Mutations in a minibinder designed against a RimI-like acetylase

Target, a ribosomal protein S18 acetylase RimI-like enzyme from Actinomycetes: MTLLIRDGAPDDAEALTALLRRSRSVAMPWLASPHDEAATRWWMAHVVLAGQRVRVALDGGRVVGFAAVDGDWLAQLYVDPDHQGAGVGRALLDDAVRARPEGLSLRVFQRNIRARHFYEAAGFTLVDEDDGSRNEEREADCTYTWSPP

Starting binder, 89 residues: DSLEEAEEFYREFEKFMKRFMERNPLDPEKRRQFRRYYRRFEREFDRFLREYEDGDGDPEELFENFLRRMERLMRRMFKELGFFRNPFL

Co-folded model of the target and the binder:
Amino acid sequence: MTLLIRDGAPDDAEALTALLRRSRSVAMPWLASPHDEAATRWWMAHVVLAGQRVRVALDGGRVVGFAAVDGDWLAQLYVDPDHQGAGVGRALLDDAVRARPEGLSLRVFQRNIRARHFYEAAGFTLVDEDDGSRNEEREADCTYTWSPP
Amino acid sequence: DSLEEAEEFYREFEKFMKRFMERNPLDPEKRRQFRRYYRRFEREFDRFLREYEDGDGDPEELFENFLRRMERLMRRMFKELGFFRNPFL
């Protein structure tokens, strides 16, 4: 596998939307999707790609993951289910941490045990828990932070 | 044509917002916040139309500035109303 990471561009909106929706569906089949494909695509194009630092991971020209940083938050990190365990997520996370050397925060659902272990192994620390009343999915989430040593 | 692009964008934006709000009912406080943002979206489009009619500069630049302002407002609105907060991988 030859992994390339580049800046996201407006033309990526459709591929990133499809990847995000497929990744959530496979990783969290228990989770309701609060937004349909059209709403997600609009938000991807006009909010995420337009206003966040988006990095896209490619394998042979095919989009296999992306990450988005918004201020001091890792707002998005998604990997193609068929590329799980191939280091794509870690490469994107390391890229995001390099962009925020002073620290980076993220949220993850408490039930998403695999993701929580991934972030903990990467040096992120649990700093807060929420009962889910503030998120659209109404699922308990938690906040992790990374700070430079 | 920058006018046609702005009109098409705003038409699609309004369709998106109508559908979005139908699927995501808001409590009274958030409805007030939404109405405030919606008026700002309307003012940005009106501003573009006036600038375009007055010939105030390069039409492509006018559209790009309009789009940037709309997108900035949308990002702020979604954050303030708590939409698209996506925890995880």
């Amino acid at each position: 596998m030859t992994l390339l990471i580049r800046d996201g561009a407006p033309d990526d909106a459709e591929a990133l939307t499809a990847l995000l929706r497929r990744s959530r569906s496979v990783a969290m089949p228990w989770l309701a999707s609060p937004h349909d494909e059209a709403a997600t695509r609009w938000w991807m194009a006009h909010v995420v790609l337009a206003g966040q630092r988006v990095r896209v991971a490619l394998d042979g020209g095919r989009v296999v993951g992306f990450a988005a940083v918004d201020g001091d938050w890792l707002a998005q990190l998604y990997v193609d289910p068929d590329h799980q365990g191939a280091g794509v997520g870690r490469a994107l996370l390391d890229d995001a941490v390099r962009a925020r050397p002073e620290g980076l925060s993220l949220r993850v659902f408490q039930r998403n045990i695999r993701a929580r272990h991934f972030y903990e192994a990467a040096g992120f620390t649990l700093v807060d828990e929420d009962d889910g009343s503030r998120n659209e999915e109404r699922e308990a989430d938690c906040t992790y932070t990374w700070s430079p040593p | 044509d920058s006018l046609e692009e702005a009109e098409e964008f705003y038409r699609e934006f309004e369709k998106f917002m109508k559908r979005f709000m139908e699927r995501n009912p808001l409590d009274p406080e958030k409805r007030r916040q939404f109405r405030r943002y919606y008026r700002r979206f309307e003012r940005e489009f009106d501003r573009f139309l006036r600038e375009y009619e007055d010939g105030d500069g390069d039409p492509e630049e006018l559209f790009e500035n309009f789009l940037r302002r709309m997108e900035r407002l949308m990002r702020r609105m979604f954050k303030e109303l708590g939409f698209f907060r996506n925890p995880f991988l």

In the starting model, the binder's first and third helices lay against a target helix bearing W42, W43, H46 and V47, and reached the nearby loop at H35 and D36. The binder's tail, residues 83 to 89, extended toward target strand residues L77, Y78, V79 and R107. Every structure and binding outcome here came from prediction, and none was measured. Each mutant was made from, and compared with, the best design so far, called the baseline.

Mutant 1. With R85F in place, the target was predicted to be engaged about as well as by the baseline. In the binder's tail, R85 had sat near another positive charge, target R107. Phenylalanine removed that pairing but only grazed target A75, Q76 and R107, offering little new packing. The mutation was not kept.

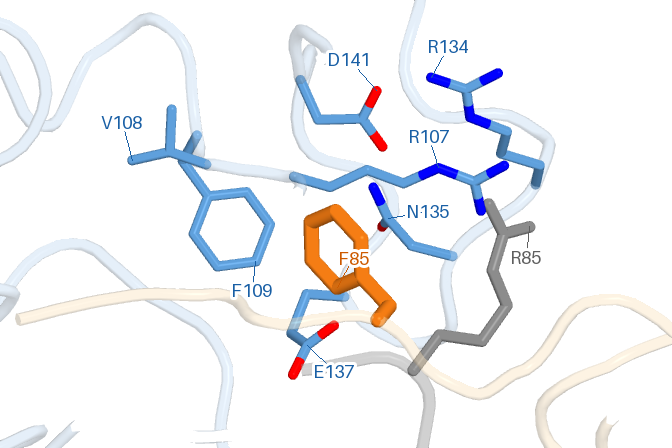
R85F near target R107, F109 and E137, with the old side chain in gray, the new one in orange and target residues in blue. The close-ups each come from a single predicted structure, whose polar contacts are dashed; the text follows the consensus of the predictions, so the two can differ.

Mutant 2. The L89N form of the binder was predicted to grip about as tightly as the baseline. The terminal leucine had packed against target L77, V79 and F118, whereas asparagine merely brushed R24, Y78 and their surroundings. The pose shifted, and binder R75 lost its salt bridge to target D70. The contacts did not explain why these losses were tolerated. The baseline stood.

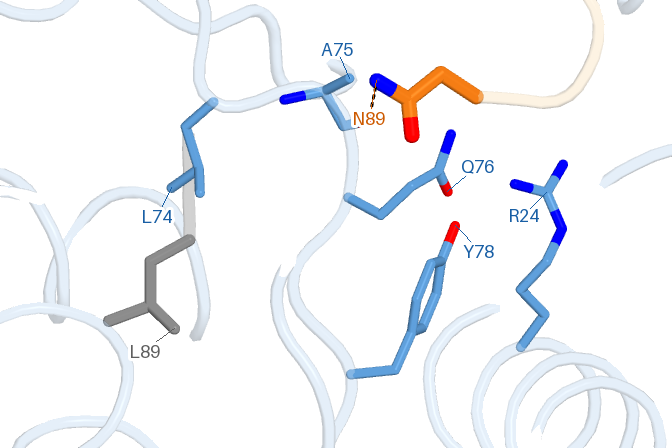
L89N near target R24, Q76 and Y78, with the old binder laid onto the new pose.

Mutant 3. For R19Y+R85Q, the predicted binding verdict was worse. R19, in the binder's first helix, had formed a salt bridge with target D36, which the uncharged tyrosine hardly touched. Q85 left target R107 and made only slight contact with E136. Since position 85 had already tolerated losing arginine, the broken bridge was the likelier cause, though it was not isolated. Both mutations were dropped.

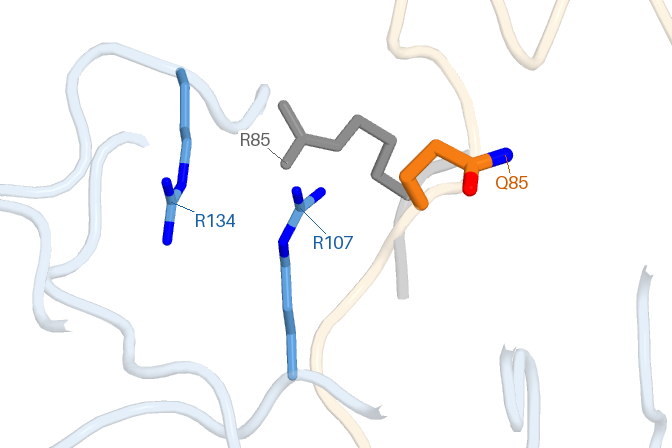
R85Q with target R107 and R134.

Mutant 4. With N24T in place, predicted engagement matched the baseline's. This binder loop residue skimmed target E136 as asparagine, and H35 and E136 as threonine. Exchanging small polar side chains at the rim apparently mattered little, and N24 stayed.

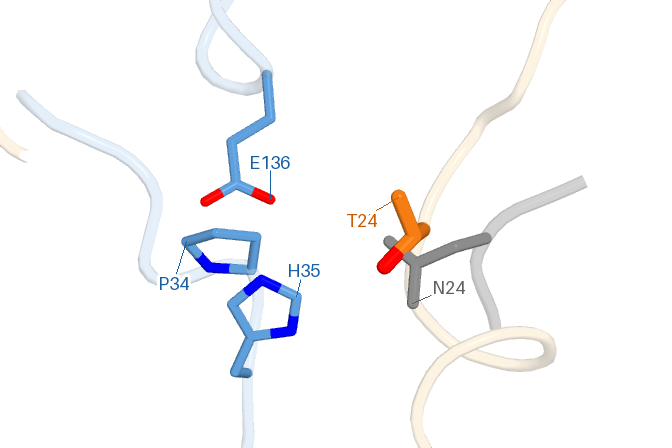
N24T beside target P34, H35 and E136.

Mutant 5. The D46E+F88G form was expected to hold the target about as tightly as the baseline. Binder position 46, in the second helix, had no consistent target contact either way. Glycine gave up the packing of F88 against target R24, M28, Y78 and F109. Binder R19 lost its bridge to target D36, while binder R23 settled against E136 and binder R85 moved away from R107. Gains and losses may have cancelled. Neither mutation was kept.

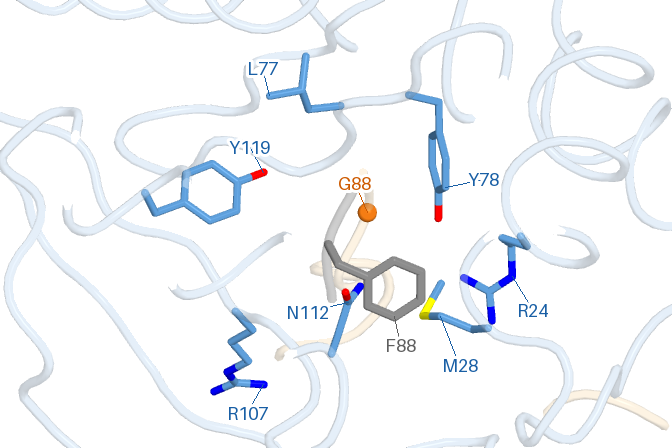
F88G among target R24, M28, Y78 and R107.

Mutant 6. Predicted binding with E12Y+E71D+L89I was far worse, and the complex could not be modelled with confidence. In the baseline, binder E12 had rested on target W42, E71 had hydrogen-bonded to H46, and L89 had packed against L77, V79 and F118. The shorter aspartate might have failed to reach H46, but without a reliable structure no single mutation could be blamed. All were discarded.

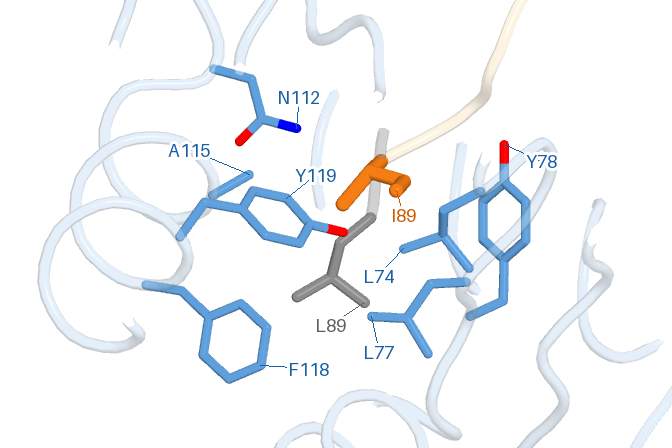
L89I with target L77, Y78, F118 and Y119.

Mutant 7. With N86Y+L89N in place, the target was predicted to be engaged better than by the baseline. Tail residue N86 had made only glancing contacts, while tyrosine packed against target R107 and N135, plausibly because a broad ring suits an arginine side chain. N89 again gave up the leucine's packing. Elsewhere, binder R23 hydrogen-bonded to the backbone of target E136, and binder L67 packed against H46. L89N alone had been neutral, which pointed to the tyrosine or to the combination. Both mutations entered the baseline.

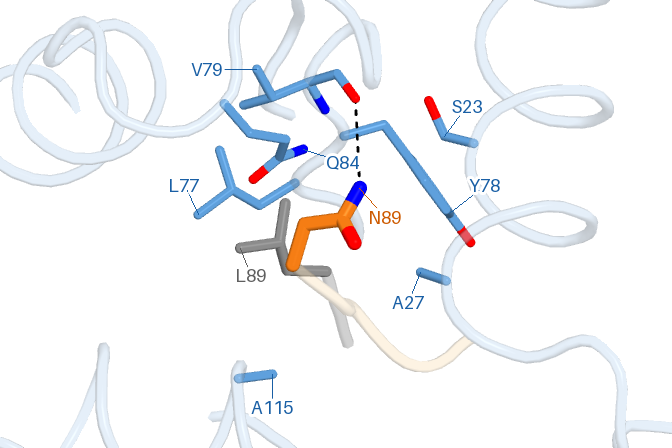
L89N near target S23, L77, Y78 and V79.

Mutant 8. The E12L form was predicted to grip far more tightly. Both side chains at this first-helix position packed against target W42, but leucine presumably gave the indole ring a better nonpolar partner, with no charge to bury. Along the same helix, the backbone of binder F9 hydrogen-bonded to W42, K15 formed a salt bridge with D36, and F16 packed against H35. A hydrogen bond from binder N24 to target E136 and the bridge from binder R75 to target D70 were lost. E12L was carried forward.

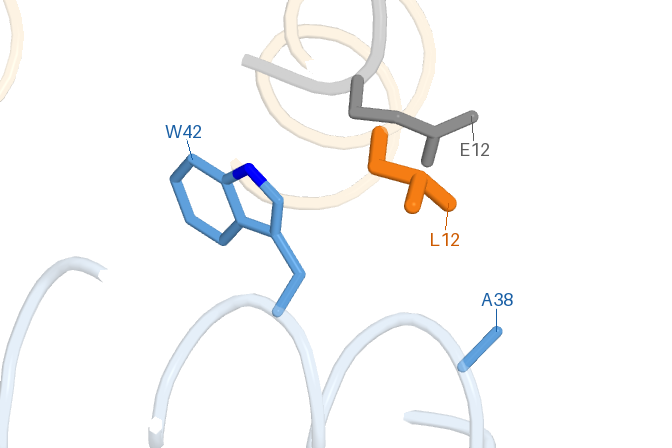
E12L beside target A38 and W42.

Mutant 9. The computed binding verdict for E71L was far worse. In the binder's third helix, E71 had hydrogen-bonded to target H46 and packed against H46 and A50. Leucine kept only the packing on H46, and binder M74 lost contact with target H46 and V47. New packing by binder F16 on target A39 and binder R85 on R107 did not compensate. The histidine seemed to need a polar partner, and E71 stayed.

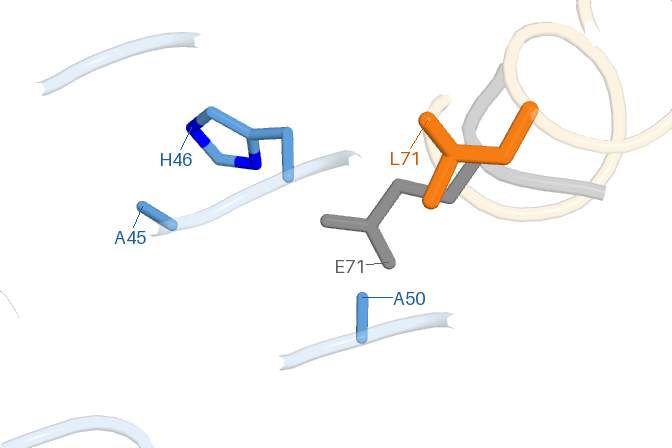
E71L beside target A45, H46 and A50.

Mutant 10. With R85F+P87R in place, the target was predicted to be engaged as well as by the baseline. Binder R85 had no persistent contact by this stage, and phenylalanine found target W43. Position 87 exchanged proline's packing on target R107 for arginine's on Q76, while binder Y86 gained contact with D141. The tail rearranged without a net benefit, so the pair was dropped.

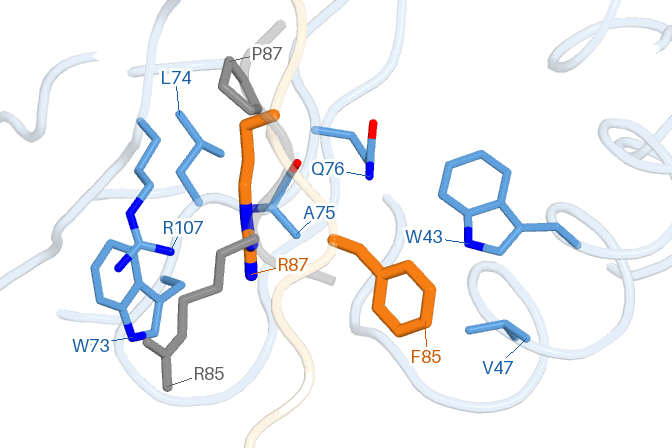
P87R and R85F near target W43, V47, Q76 and R107.

Mutant 11. The E71A+R85I form was modelled as gripping far less tightly. Alanine, short and nonpolar, lost both the hydrogen bond to target H46 and the packing on H46 and A50. I85 only brushed target W43. Given the result for E71L, position 71 was the likelier source of the decline. Neither mutation was kept.

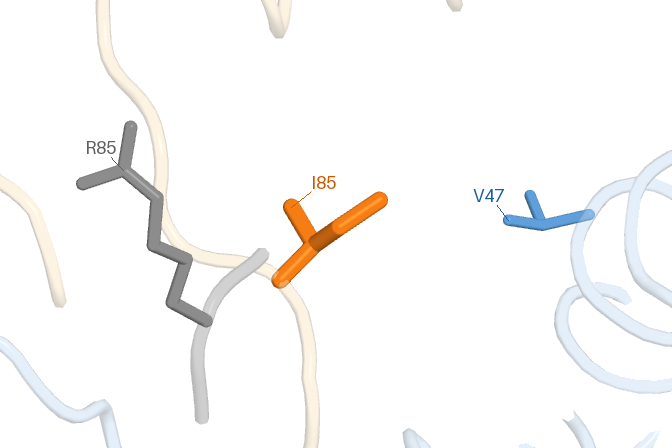
R85I near target V47, with the old binder laid onto the new pose.

Mutant 12. Predicted binding with L12E+R19D+F88G was far worse. Restored E12 still touched target W42, but the contacts that binder F9, K15 and F16 had gained with leucine disappeared. Binder R19, which now packed on target H35 and hydrogen-bonded to the P34 backbone, became an aspartate with no lasting contact. G88 replaced a loosely placed ring and made a backbone hydrogen bond with target R107. Undoing E12L probably explained much of the decline. The baseline stood.

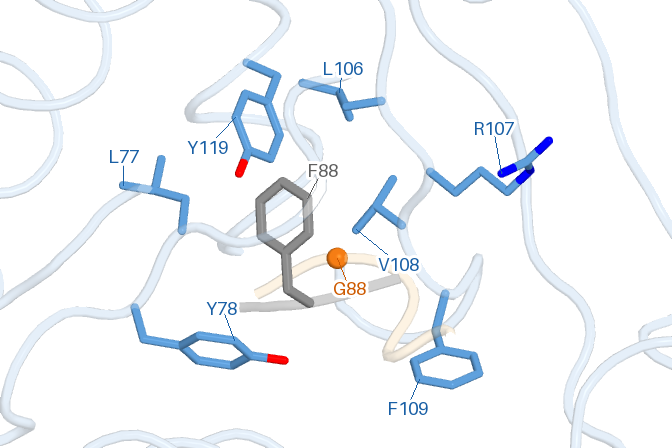
F88G near target L77, Y78, R107 and F109.

Mutant 13. With R19D+E71H+R85F in place, the target was predicted to be engaged less well. D19 lost the bond to target P34 and hardly reached H35. H71 preserved the hydrogen bond to target H46 and the packing on H46 and A50. F85 packed against target V47, which binder M74 left. Binder R75 and N89 gained hydrogen bonds to the backbone of target A50 and L77, respectively. The loss at position 19 was the clearest suspect, and the mutant was set aside.

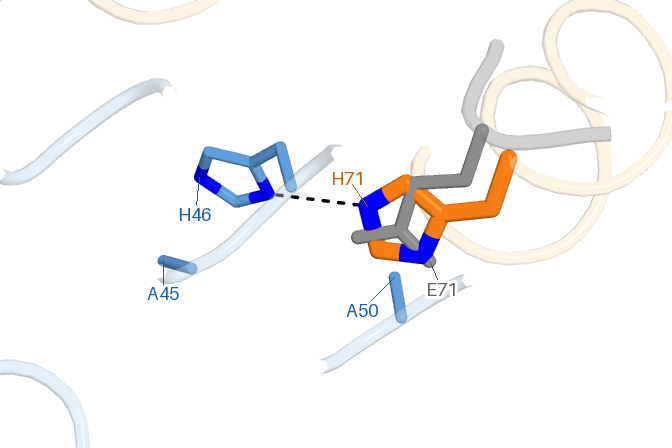
E71H beside target A45, H46 and A50.

Mutant 14. The L12W+L67Q+N89R form was expected to grip far less tightly. W12 still packed against target W42, but the pose shifted and binder F9 lost W42 and H46, even as binder F16 and F20 gained packing around A39. In the third helix, Q67 gave up leucine's contact with target H46. R89 kept the packing on target Y78 that N89 had by then acquired, but lost its hydrogen bond to S23. The bulky tryptophan may have displaced the first helix, though it was not tested alone. All were dropped.

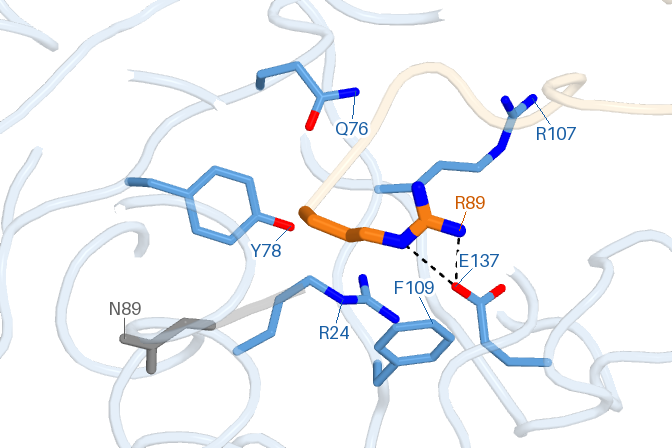
N89R near target R24, Y78 and E137, with the old binder laid onto the new pose.

Mutant 15. For R19D alone, the predicted binding verdict was worse. Aspartate lost the hydrogen bond to the backbone of target P34 and most of the contact with H35. It was probably too short, could not donate that bond, and brought a negative charge toward the loop bearing target D36. This mutation could have accounted for the decline in mutant 13. R19 was retained.

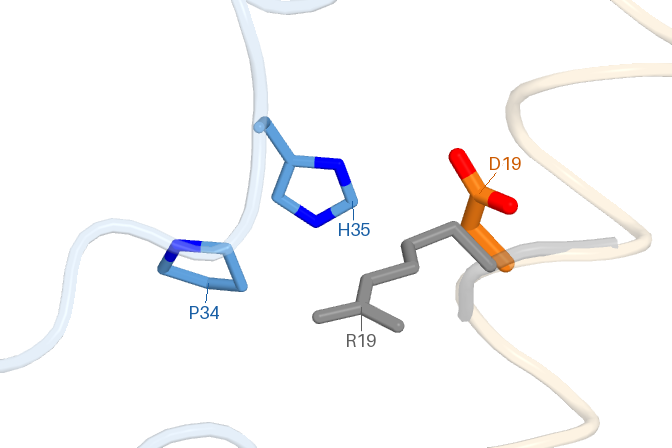
R19D beside target P34 and H35.

Mutant 16. With E71H+M74L+P87R in place, predicted engagement was better than the baseline's. H71 again preserved the contacts with target H46 and A50. Binder L74 packed only against W42, where methionine had also reached H46 and V47. R87 left target R107, packed against Q76 and Y78, made a backbone hydrogen bond with L77, and formed a salt bridge with E137, despite lying near the positive R24. Binder F16 gained target A39. The new tail contacts were a plausible explanation, but P87R had brought no gain in mutant 10, and no mutation was isolated. All three entered the baseline.

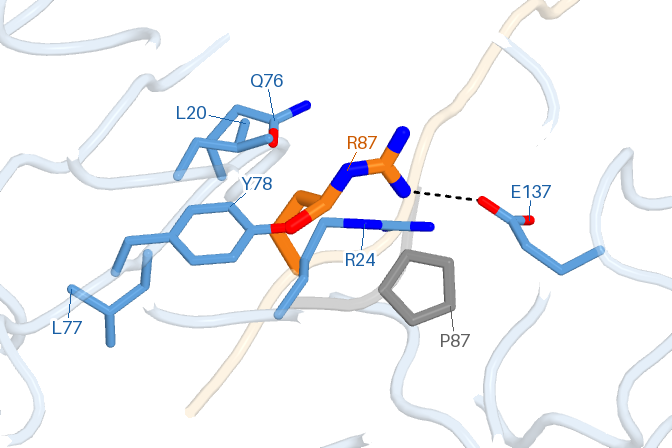
P87R among target R24, Q76, L77, Y78 and E137, with the old binder laid onto the new pose.

Mutant 17. The E14K+F84D form was predicted to grip about as tightly as the baseline. Binder position 14, in the first helix, stayed clear of the target with either charge. In the tail, D84 traded phenylalanine's packing on target W73 for a salt bridge with R107, and binder R87 lost its packing on Q76. The exchange appeared roughly even and was not kept.

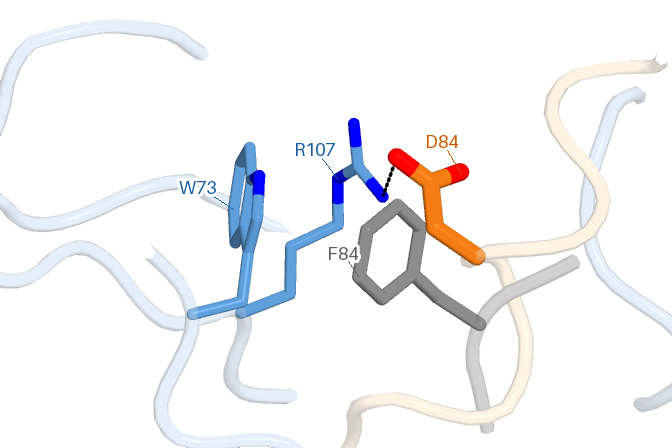
F84D with target W73 and R107.

Mutant 18. Computed binding with F78Y held steady. In the binder's third helix, F78 had packed against target V47, whereas tyrosine made no consistent contact. That packing apparently contributed little, and the baseline stood.

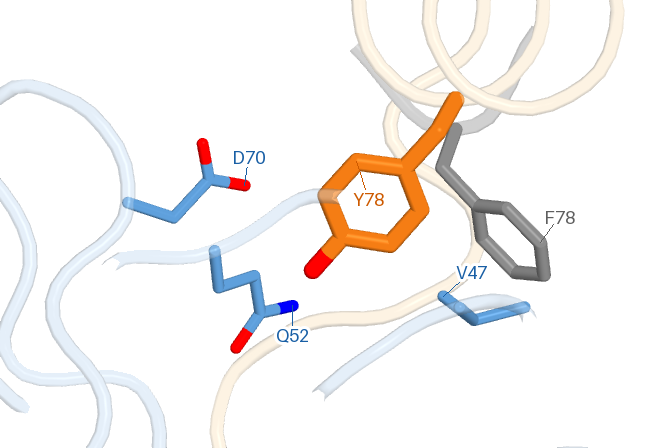
F78Y near target V47, Q52 and D70.

The best design was mutant 16, carrying E12L+E71H+M74L+N86Y+P87R+L89N. It had a confidently modelled interface and was predicted to bind far better than the starting binder.

Final sequence: DSLEEAEEFYRLFEKFMKRFMERNPLDPEKRRQFRRYYRRFEREFDRFLREYEDGDGDPEELFENFLRRMHRLLRRMFKELGFFRYRFN

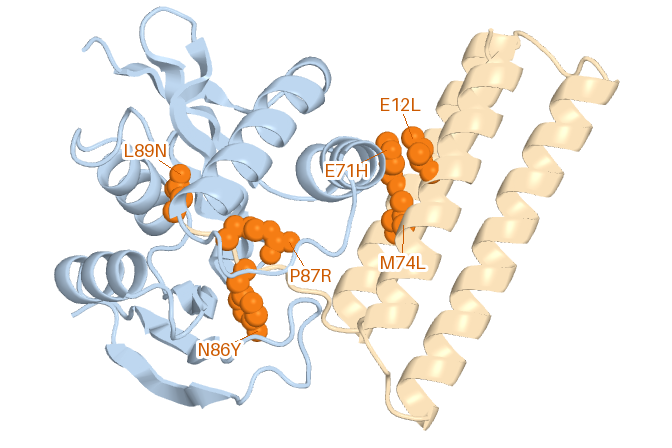
The whole final complex, with the target in pale blue, the binder in pale orange and side chains that differ from the start as orange spheres.

The predictions favored a nonpolar surface around target W42, supplied by binder F9, L12, F13, F16 and L74. Leucine at position 12 gave the clearest gain, while aromatic replacements appeared only in poorly faring combinations. Binder position 71 did best with a side chain able to hydrogen-bond to target H46, either glutamate or histidine. At the target's P34 to D36 loop, the models favored long, positive side chains, as in binder K15 and R19.

In the tail, the favored combination placed binder Y86 against target R107, R87 along Q76 to Y78 and bridging to E137, and N89 at S23, although their separate contributions remained uncertain. Binder positions 24, 78, 84 and 85 tolerated change. The predictions argued against glutamate at binder position 12, aspartate at 19, and nonpolar side chains at 71.